Engineer: How does an antibody grip a surface where acidic side chains, which favor water or polar partners, lie among tyrosines and methionines, which favor burial? That is the problem at this site on PG_1777, an Fe-S protein maturation auxiliary factor from Porphyromonas gingivalis.

The target is: MNNEFLQTEEDIVRMLRTVYDPEIPVNVYDLGLIYNVDVGADGFVTVTMTLTAPNCPAADFIIEDVRMKVESVKGVKGVKIDLTFEPEWNKDMMSEEAMLELGFL

The starting antibody Fv is: VH: EVQLVQSGAEVKKPGSSVKVSCKASGGSLSKYGISWVRQAPGQGLEWMGVIIPIIGKLNYAQKFQGRVTITADESTSTAYMELSSLRSEDTAVYYCAREFLPTLPTGAAYWGQGTLVTVSS VL: NFMLTQPHSVSESPGKTVTISCTRSSGSIGRGLIQWYQQRPGSAPTTVIYEDTYRRSGVPDRFSGSIDSSSNSASLTISGLKTEDEADYYCQSVSKRKGTGVFGGGTKLTVL

Modelled complex:
């Protein structure tokens, strides 16, 4: 019945790939900042994420950009950002593509 | 280049267990999601489960819940899959696969060579 | 709780284009991201497409993936077919939340 309100993970991932860290020119998805994406049948999405450092000066901007872009996906009724630093981010959390782009591989 | 090397073929009796190892030769395996997939003779691929060690996530296919144990050993860069209470229908080639991301399940980026497990009386 | 249905086999001549479908039985195809794997006889699978449309590094651009929401399916399209493309092809849906992966039944591609 409510299939119109279910979100595609593809569209959410596409939006996450448009949010960039200001210090590392890699989107938050490939940077490994996303720890979980929970797409509820009711259209509510929870994104569990971290930042490259606990005191990142752009933290509020990154978090709000994620929230707004995920909320823009058709059928999303609400977005909760669950910020965590357990475990803390490190460079080994990046995708292989990001590692290649930054010259680590 | 990342290469996943699995332990050798095994012949097992029904009711026993098998533990297949998977070691990365070109990088740390314990940092990435590791999935296990099997393929019975003449059949398709069947997903068994995934471990994402860096965030502590572990999930098994319902069919194998209670019989499969997937682990990773950071100190040796080796992942393991143990399947217990073996039956003849568990005869298959078992593959390990490294996921694309260290933090989320994504599907396989690299595949091991496969380990044939034969269950016969 | 769902299945991915692929045609059992497809065939086409060298130089032509083939499309292999992957149809989801229940729930939207978009509830997971689609991977495509190639498997030659006696070999481990290799990844050609990940997350619906992205080509794996080293895979020729004549391989492409797509999603069609109206038919609730994903497709792998191979243009300019070569004899080395003859293989079994599997789709897989992977959900980020549950971590589950569901494979399609596989398609044998013959290049005549």

Analyst: It has to combine nonpolar packing with well-placed hydrogen bonds. Every structure and outcome here is computed, and none has been tested experimentally. Numbering runs sequentially along each chain, without an antibody scheme, and each mutant is built on and compared with the running best, initially the starting Fv.

Engineer: What does light-chain G30E, in CDR-L1, do?

Analyst: It is predicted to weaken binding. The glycine makes a backbone-to-backbone hydrogen bond with target E9. With glutamate, that bond moves to target E10, and the new carboxylate sits near target E10 and D11, where charge repulsion is a plausible cost.

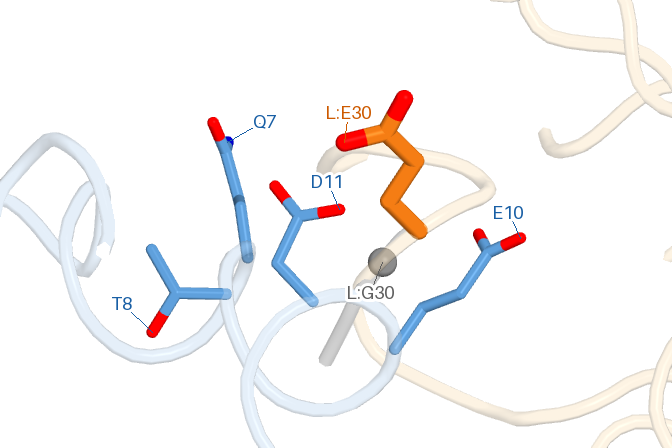
Light-chain G30E, with the old side chain gray, the new one orange, and target Q7, T8, E10 and D11 blue. Each close-up shows one of several predicted models, with close polar atoms joined by dashes; the discussion ignores those that don't recur across predictions.

Engineer: And heavy-chain L101H, in CDR-H3?

Analyst: This mutant is predicted to bind more weakly. Leucine rests against target Y29 and S95. Histidine keeps the Y29 contact and hydrogen bonds to its backbone but leaves S95, while heavy-chain Y110 loses target E96. New hydrogen bonds, here and elsewhere, apparently do not make up for leucine's fit.

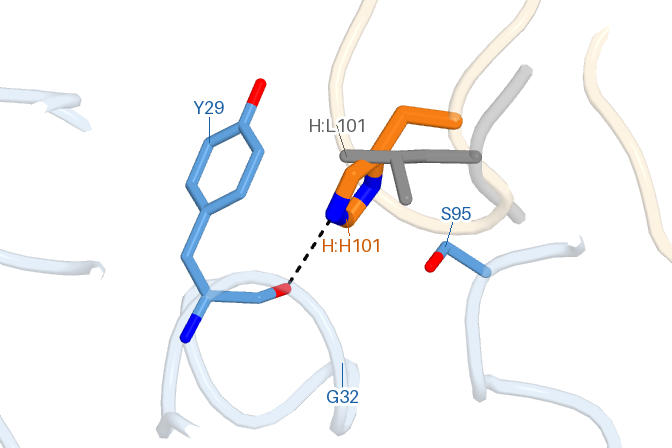
Heavy-chain L101H beside target Y29, G32 and S95.

Engineer: What about heavy-chain L101N + light-chain E51T?

Analyst: The pair is expected to reduce affinity sharply. It removes both the leucine and a CDR-L2 glutamate that forms a salt bridge with target R17 and a hydrogen bond with target Y29. The mutant has no reliable modelled placement, so its contacts are unknown, and neither substitution can be blamed alone.

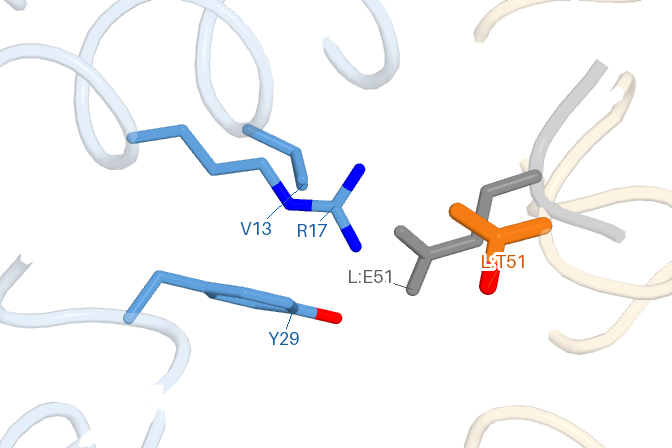
Light-chain E51T with target V13, R17 and Y29.

Engineer: How does heavy-chain P102Y fare?

Analyst: It is predicted to weaken binding greatly. This CDR-H3 proline lies against target M93 and M94. Where tyrosine would sit is uncertain, but it adds bulk and frees a backbone that proline restrains, and either could disturb the loop.

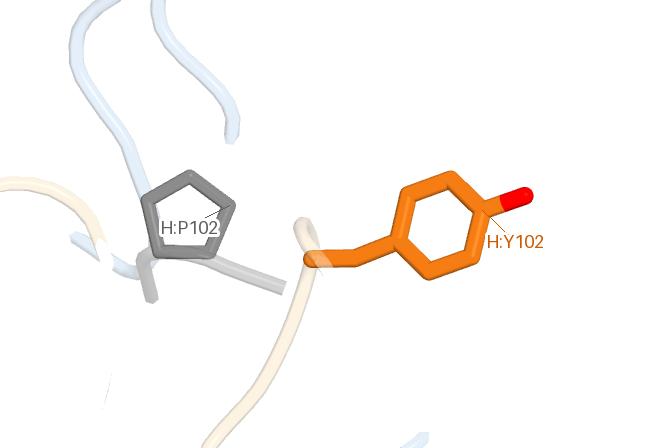
Heavy-chain P102Y, with the old binder laid onto the new pose and no target residue near enough to draw.

Engineer: What happens with light-chain S95Y, in CDR-L3?

Analyst: It is expected to reduce affinity. Serine's hydroxyl hydrogen bonds to target E9. Tyrosine carries its hydroxyl much farther from the backbone and probably cannot reproduce that bond, though the modelled complex is too uncertain to confirm this.

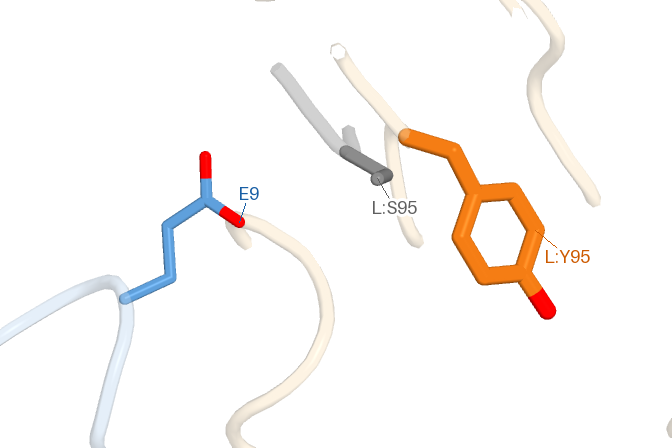
Light-chain S95Y and target E9.

Engineer: And heavy-chain T106Y, in CDR-H3?

Analyst: The mutant is predicted to bind far more weakly. Threonine only grazes target Y29, so lost contacts hardly explain the result, and no dependable arrangement emerges for tyrosine. There may be too little room for a ring.

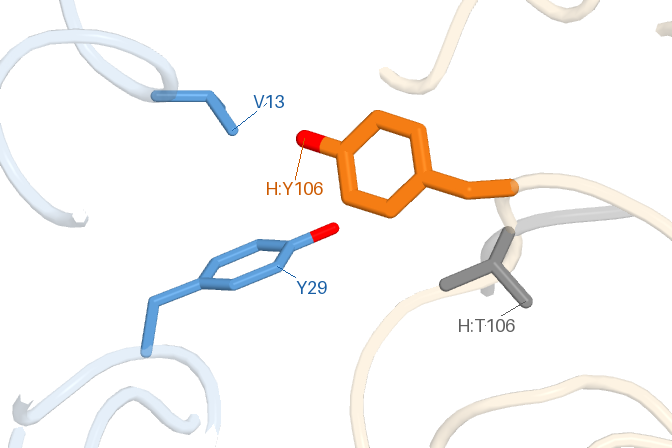
Heavy-chain T106Y with target V13 and Y29.

Engineer: Farther along that loop, what about heavy-chain Y110N?

Analyst: It is predicted to leave binding about the same. Tyrosine lies against target E96 and hydrogen bonds to it, whereas asparagine scarcely reaches it. That contact appears dispensable, but with no gain, the running best keeps tyrosine.

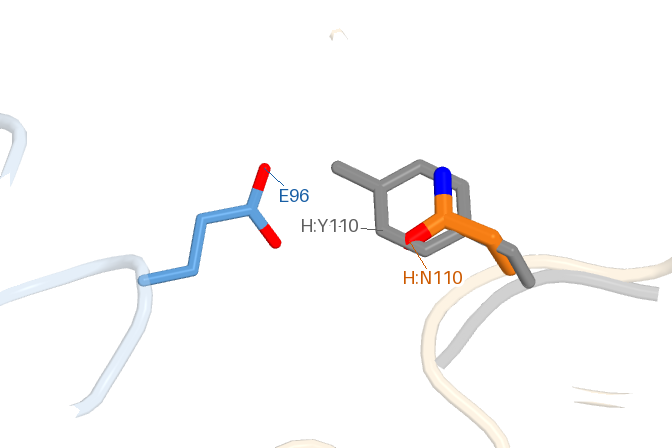
Heavy-chain Y110N and target E96.

Engineer: What does heavy-chain T103W do?

Analyst: It is expected to reduce affinity greatly. This CDR-H3 threonine hydrogen bonds to the backbone of target I34 and nestles against target Y35 and M93. Tryptophan lacks the hydroxyl and is probably too large, although its own contacts cannot be assigned.

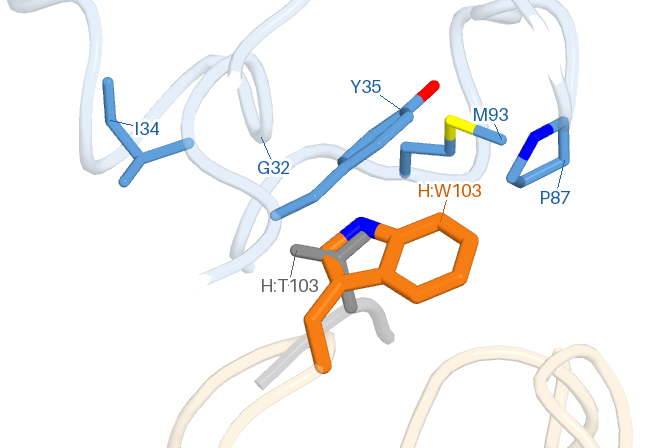
Heavy-chain T103W among target G32, I34, Y35, P87 and M93.

Engineer: And heavy-chain K57I, in CDR-H2?

Analyst: It is predicted to weaken binding. Lysine donates a hydrogen bond to target N36, while isoleucine finds no lasting contact. Light-chain hydrogen bonds to target R17 and E97 also disappear, so the cost may extend beyond this position.

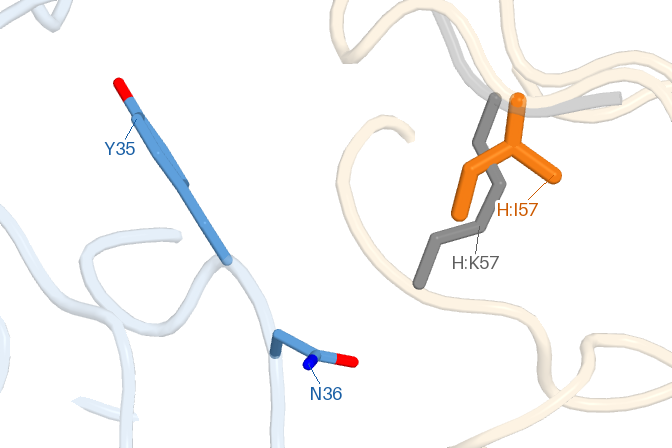
Heavy-chain K57I with target Y35 and N36.

Engineer: How about heavy-chain T106L + light-chain K96H?

Analyst: This mutant is predicted to bind much more weakly. The CDR-L3 lysine touches and hydrogen bonds to both target E9 and Y29, and the threonine lies at the edge of Y29. Histidine may lack the reach, or leucine may crowd the site. With two substitutions and no trustworthy structure, the cause stays open.

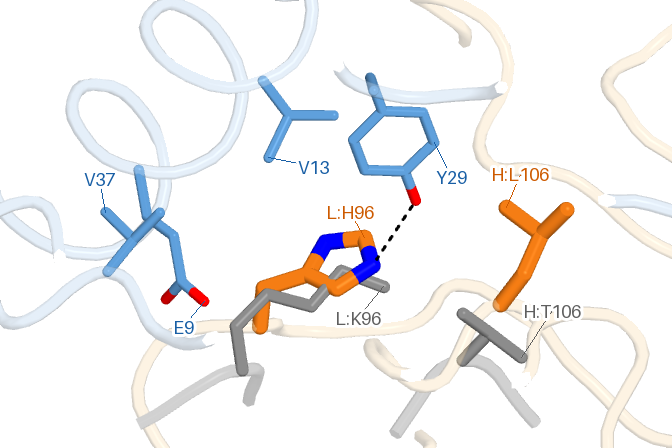
Heavy-chain T106L + light-chain K96H with target E9, V13, Y29 and V37.

Engineer: What about light-chain G30T?

Analyst: It is predicted to weaken binding severely. The fate of glycine's backbone bond to target E9 is unclear, because the mutant cannot be placed with confidence. Since neutral threonine and charged glutamate both lose ground, the position may need glycine's small size or backbone freedom.

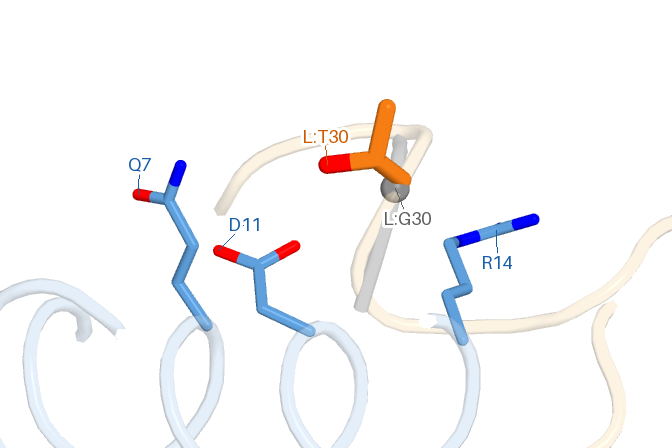
Light-chain G30T with target Q7, D11 and R14, the old binder overlaid on the new pose.

Engineer: And light-chain R31M + S95Y?

Analyst: Together they are expected to reduce affinity sharply. The CDR-L1 arginine only brushes target N3, L6 and E9, while the serine bonds to E9. The new contacts are unresolved. The drop exceeds that for light-chain S95Y alone, suggesting that methionine adds a cost, at least in this pairing.

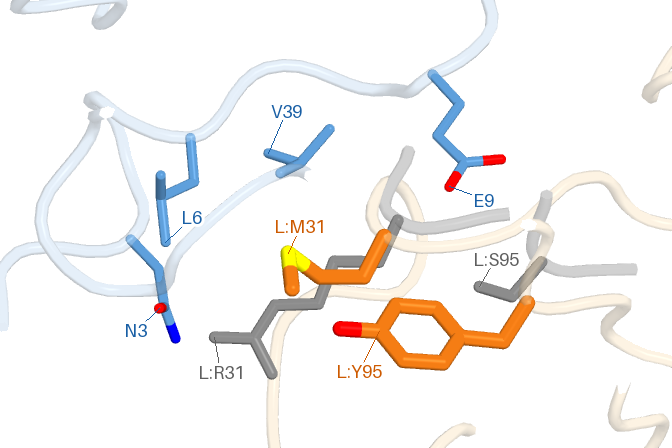
Light-chain R31M + S95Y with target N3, L6, E9 and V39.

Engineer: What does light-chain E51Y do?

Analyst: It is predicted to weaken binding greatly. Tyrosine cannot replace glutamate's salt bridge to target R17, and the bond to target Y29 may go too. The new geometry is unreliable, but this single substitution suggests that the carboxylate matters.

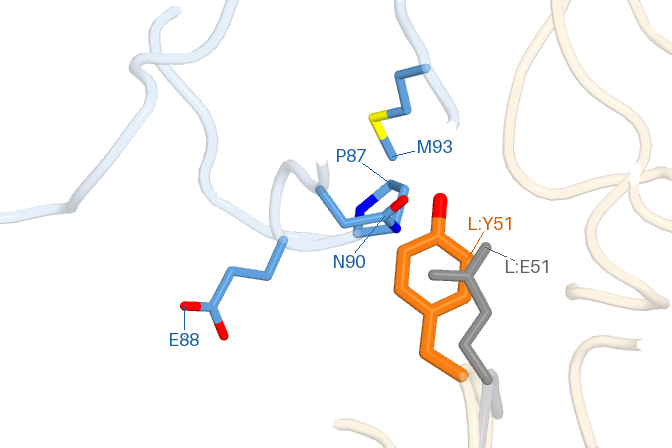
Light-chain E51Y with target P87, E88, N90 and M93, the old binder overlaid on the new pose.

Engineer: How about heavy-chain I55M + light-chain R31S?

Analyst: This mutant is predicted to bind more tightly and becomes the running best. In CDR-H2, methionine keeps isoleucine's contact with target Y35 and also reaches target P87. In CDR-L1, serine replaces arginine's glancing contacts by settling against target L6, with a hydrogen bond between their backbones. A longer nonpolar chain may fill space while a smaller residue lets its loop approach, but neither can be credited alone.

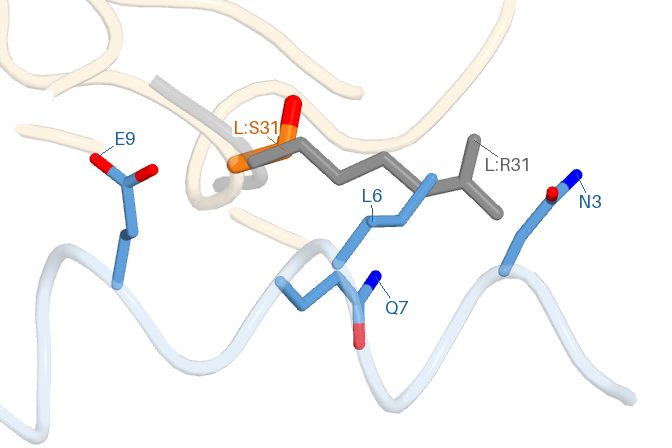
Light-chain R31S with target N3, L6, Q7 and E9.

Engineer: And light-chain G99K, in CDR-L3?

Analyst: It is predicted to strengthen binding slightly and is carried forward. Glycine has no stable contact, whereas lysine hydrogen bonds to target N36. Heavy-chain K57 gives up its own bond to that residue, and this exchange may explain why the gain is small.

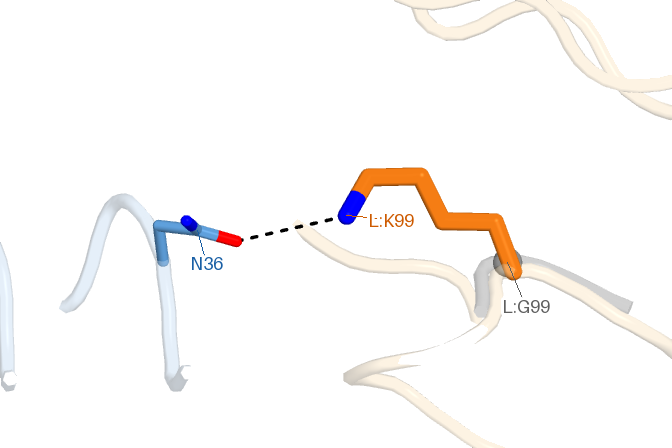
Light-chain G99K and target N36.

Engineer: What happens with heavy-chain P102W?

Analyst: It is expected to reduce affinity greatly. Proline rests on target M93 in the running best, and the tryptophan mutant has no convincing placement. As with tyrosine, a large aromatic residue seems a poor substitute for the compact, rigid ring.

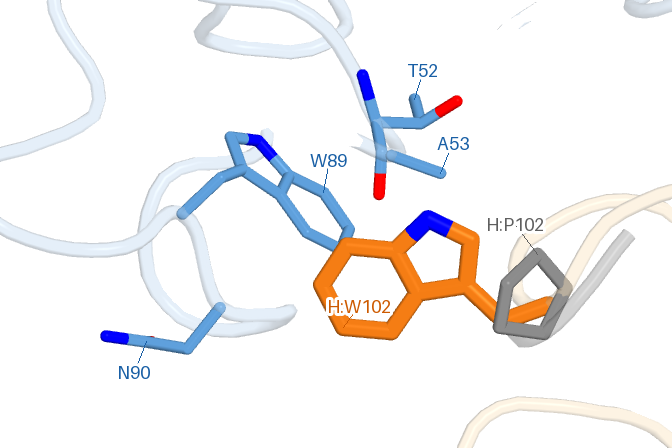
Heavy-chain P102W with target T52, A53, W89 and N90, the old binder overlaid on the new pose.

Engineer: What about light-chain R97S, in CDR-L3?

Analyst: It is expected to enhance affinity and joins the running best. Arginine lies against target D38 and V39, with its backbone bonded to target E9. Serine gives up D38, keeps the other two and adds a hydrogen bond to the backbone of V39. A short hydroxyl seems to fit better than a long cation, even beside an aspartate.

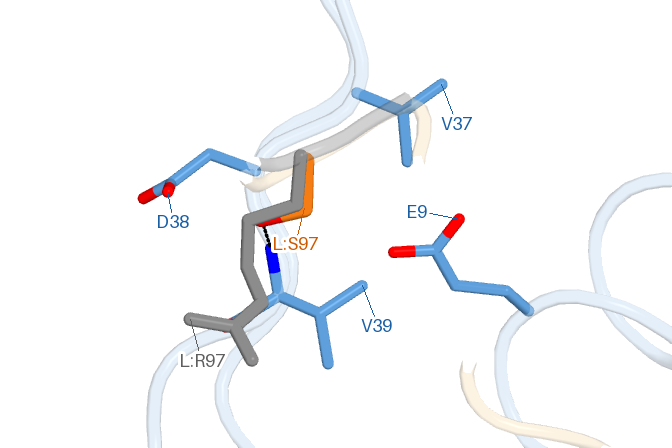
Light-chain R97S with target E9, V37, D38 and V39.

Engineer: And light-chain Y54K, in CDR-L2?

Analyst: Affinity is expected to stay about level, so tyrosine remains. It leans on target R17 and hydrogen bonds to it. Lysine gains a salt bridge with target E97 but loses that hydrogen bond and brings positive charge near R17, effects that may cancel.

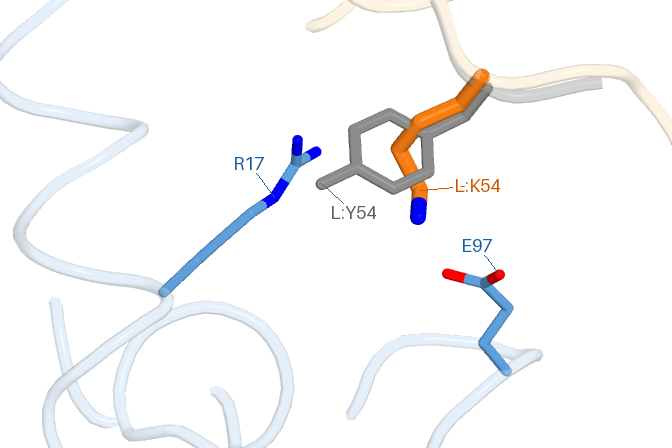
Light-chain Y54K with target R17 and E97.

Engineer: How does heavy-chain T103K fare?

Analyst: The mutant is predicted to bind far more weakly. Threonine bonds to the backbone of target I34 and touches target Y35, while lysine's position is uncertain. Together with the tryptophan result, this suggests a snug site suited to a short hydrogen-bonding side chain.

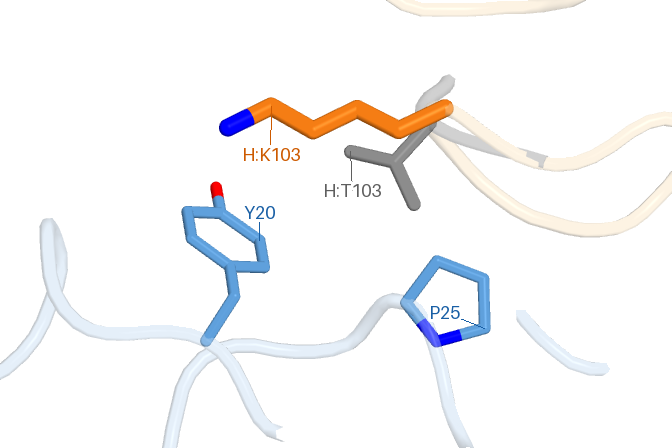
Heavy-chain T103K with target Y20 and P25, the old binder overlaid on the new pose.

Engineer: Which design ranks highest overall?

Analyst: The one carrying heavy-chain I55M with light-chain R31S + R97S + G99K, which is predicted to bind far more tightly than the start and has a confidently modelled interface.

Its sequence is: VH: EVQLVQSGAEVKKPGSSVKVSCKASGGSLSKYGISWVRQAPGQGLEWMGVIIPIMGKLNYAQKFQGRVTITADESTSTAYMELSSLRSEDTAVYYCAREFLPTLPTGAAYWGQGTLVTVSS VL: NFMLTQPHSVSESPGKTVTISCTRSSGSIGSGLIQWYQQRPGSAPTTVIYEDTYRRSGVPDRFSGSIDSSSNSASLTISGLKTEDEADYYCQSVSKSKKTGVFGGGTKLTVL

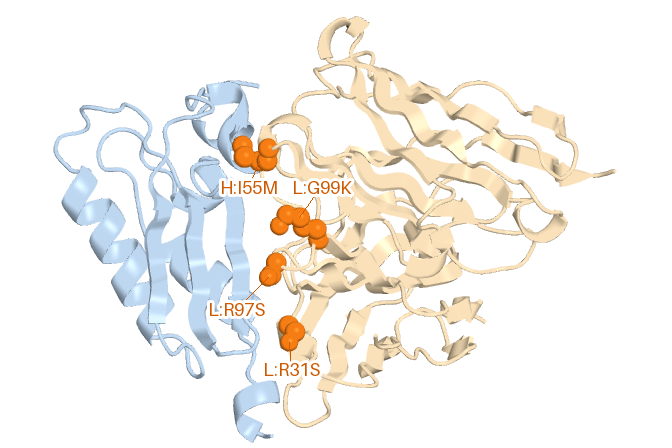
The whole final complex, with the target pale blue, the binder pale orange and side chains that differ from the start as orange spheres.

Engineer: So what does this target want from a binder?

Analyst: The predictions favor a compact, largely nonpolar CDR-H3, with heavy-chain L101, P102, T103 and L104 covering target Y29, I34, Y35 and M93, and the threonine bonding to the target backbone. Around it they favor specific polar partners: the light-chain E51 carboxylate for target R17 and Y29, light-chain S95 and K96 for target E9, and a lysine within reach of target N36.

Small residues are preferred where loops meet the target backbone, as with light-chain G30 and S97. Light-chain S31 and the flexible, nonpolar heavy-chain M55 are supported as a pair. Heavy-chain position 110 and light-chain position 54 each tolerate the one alternative tried.

The predictions argue against bulky replacements at heavy-chain positions 102, 103 and 106 or light-chain position 95, against polar replacements for heavy-chain L101, and against giving up light-chain G30 or E51.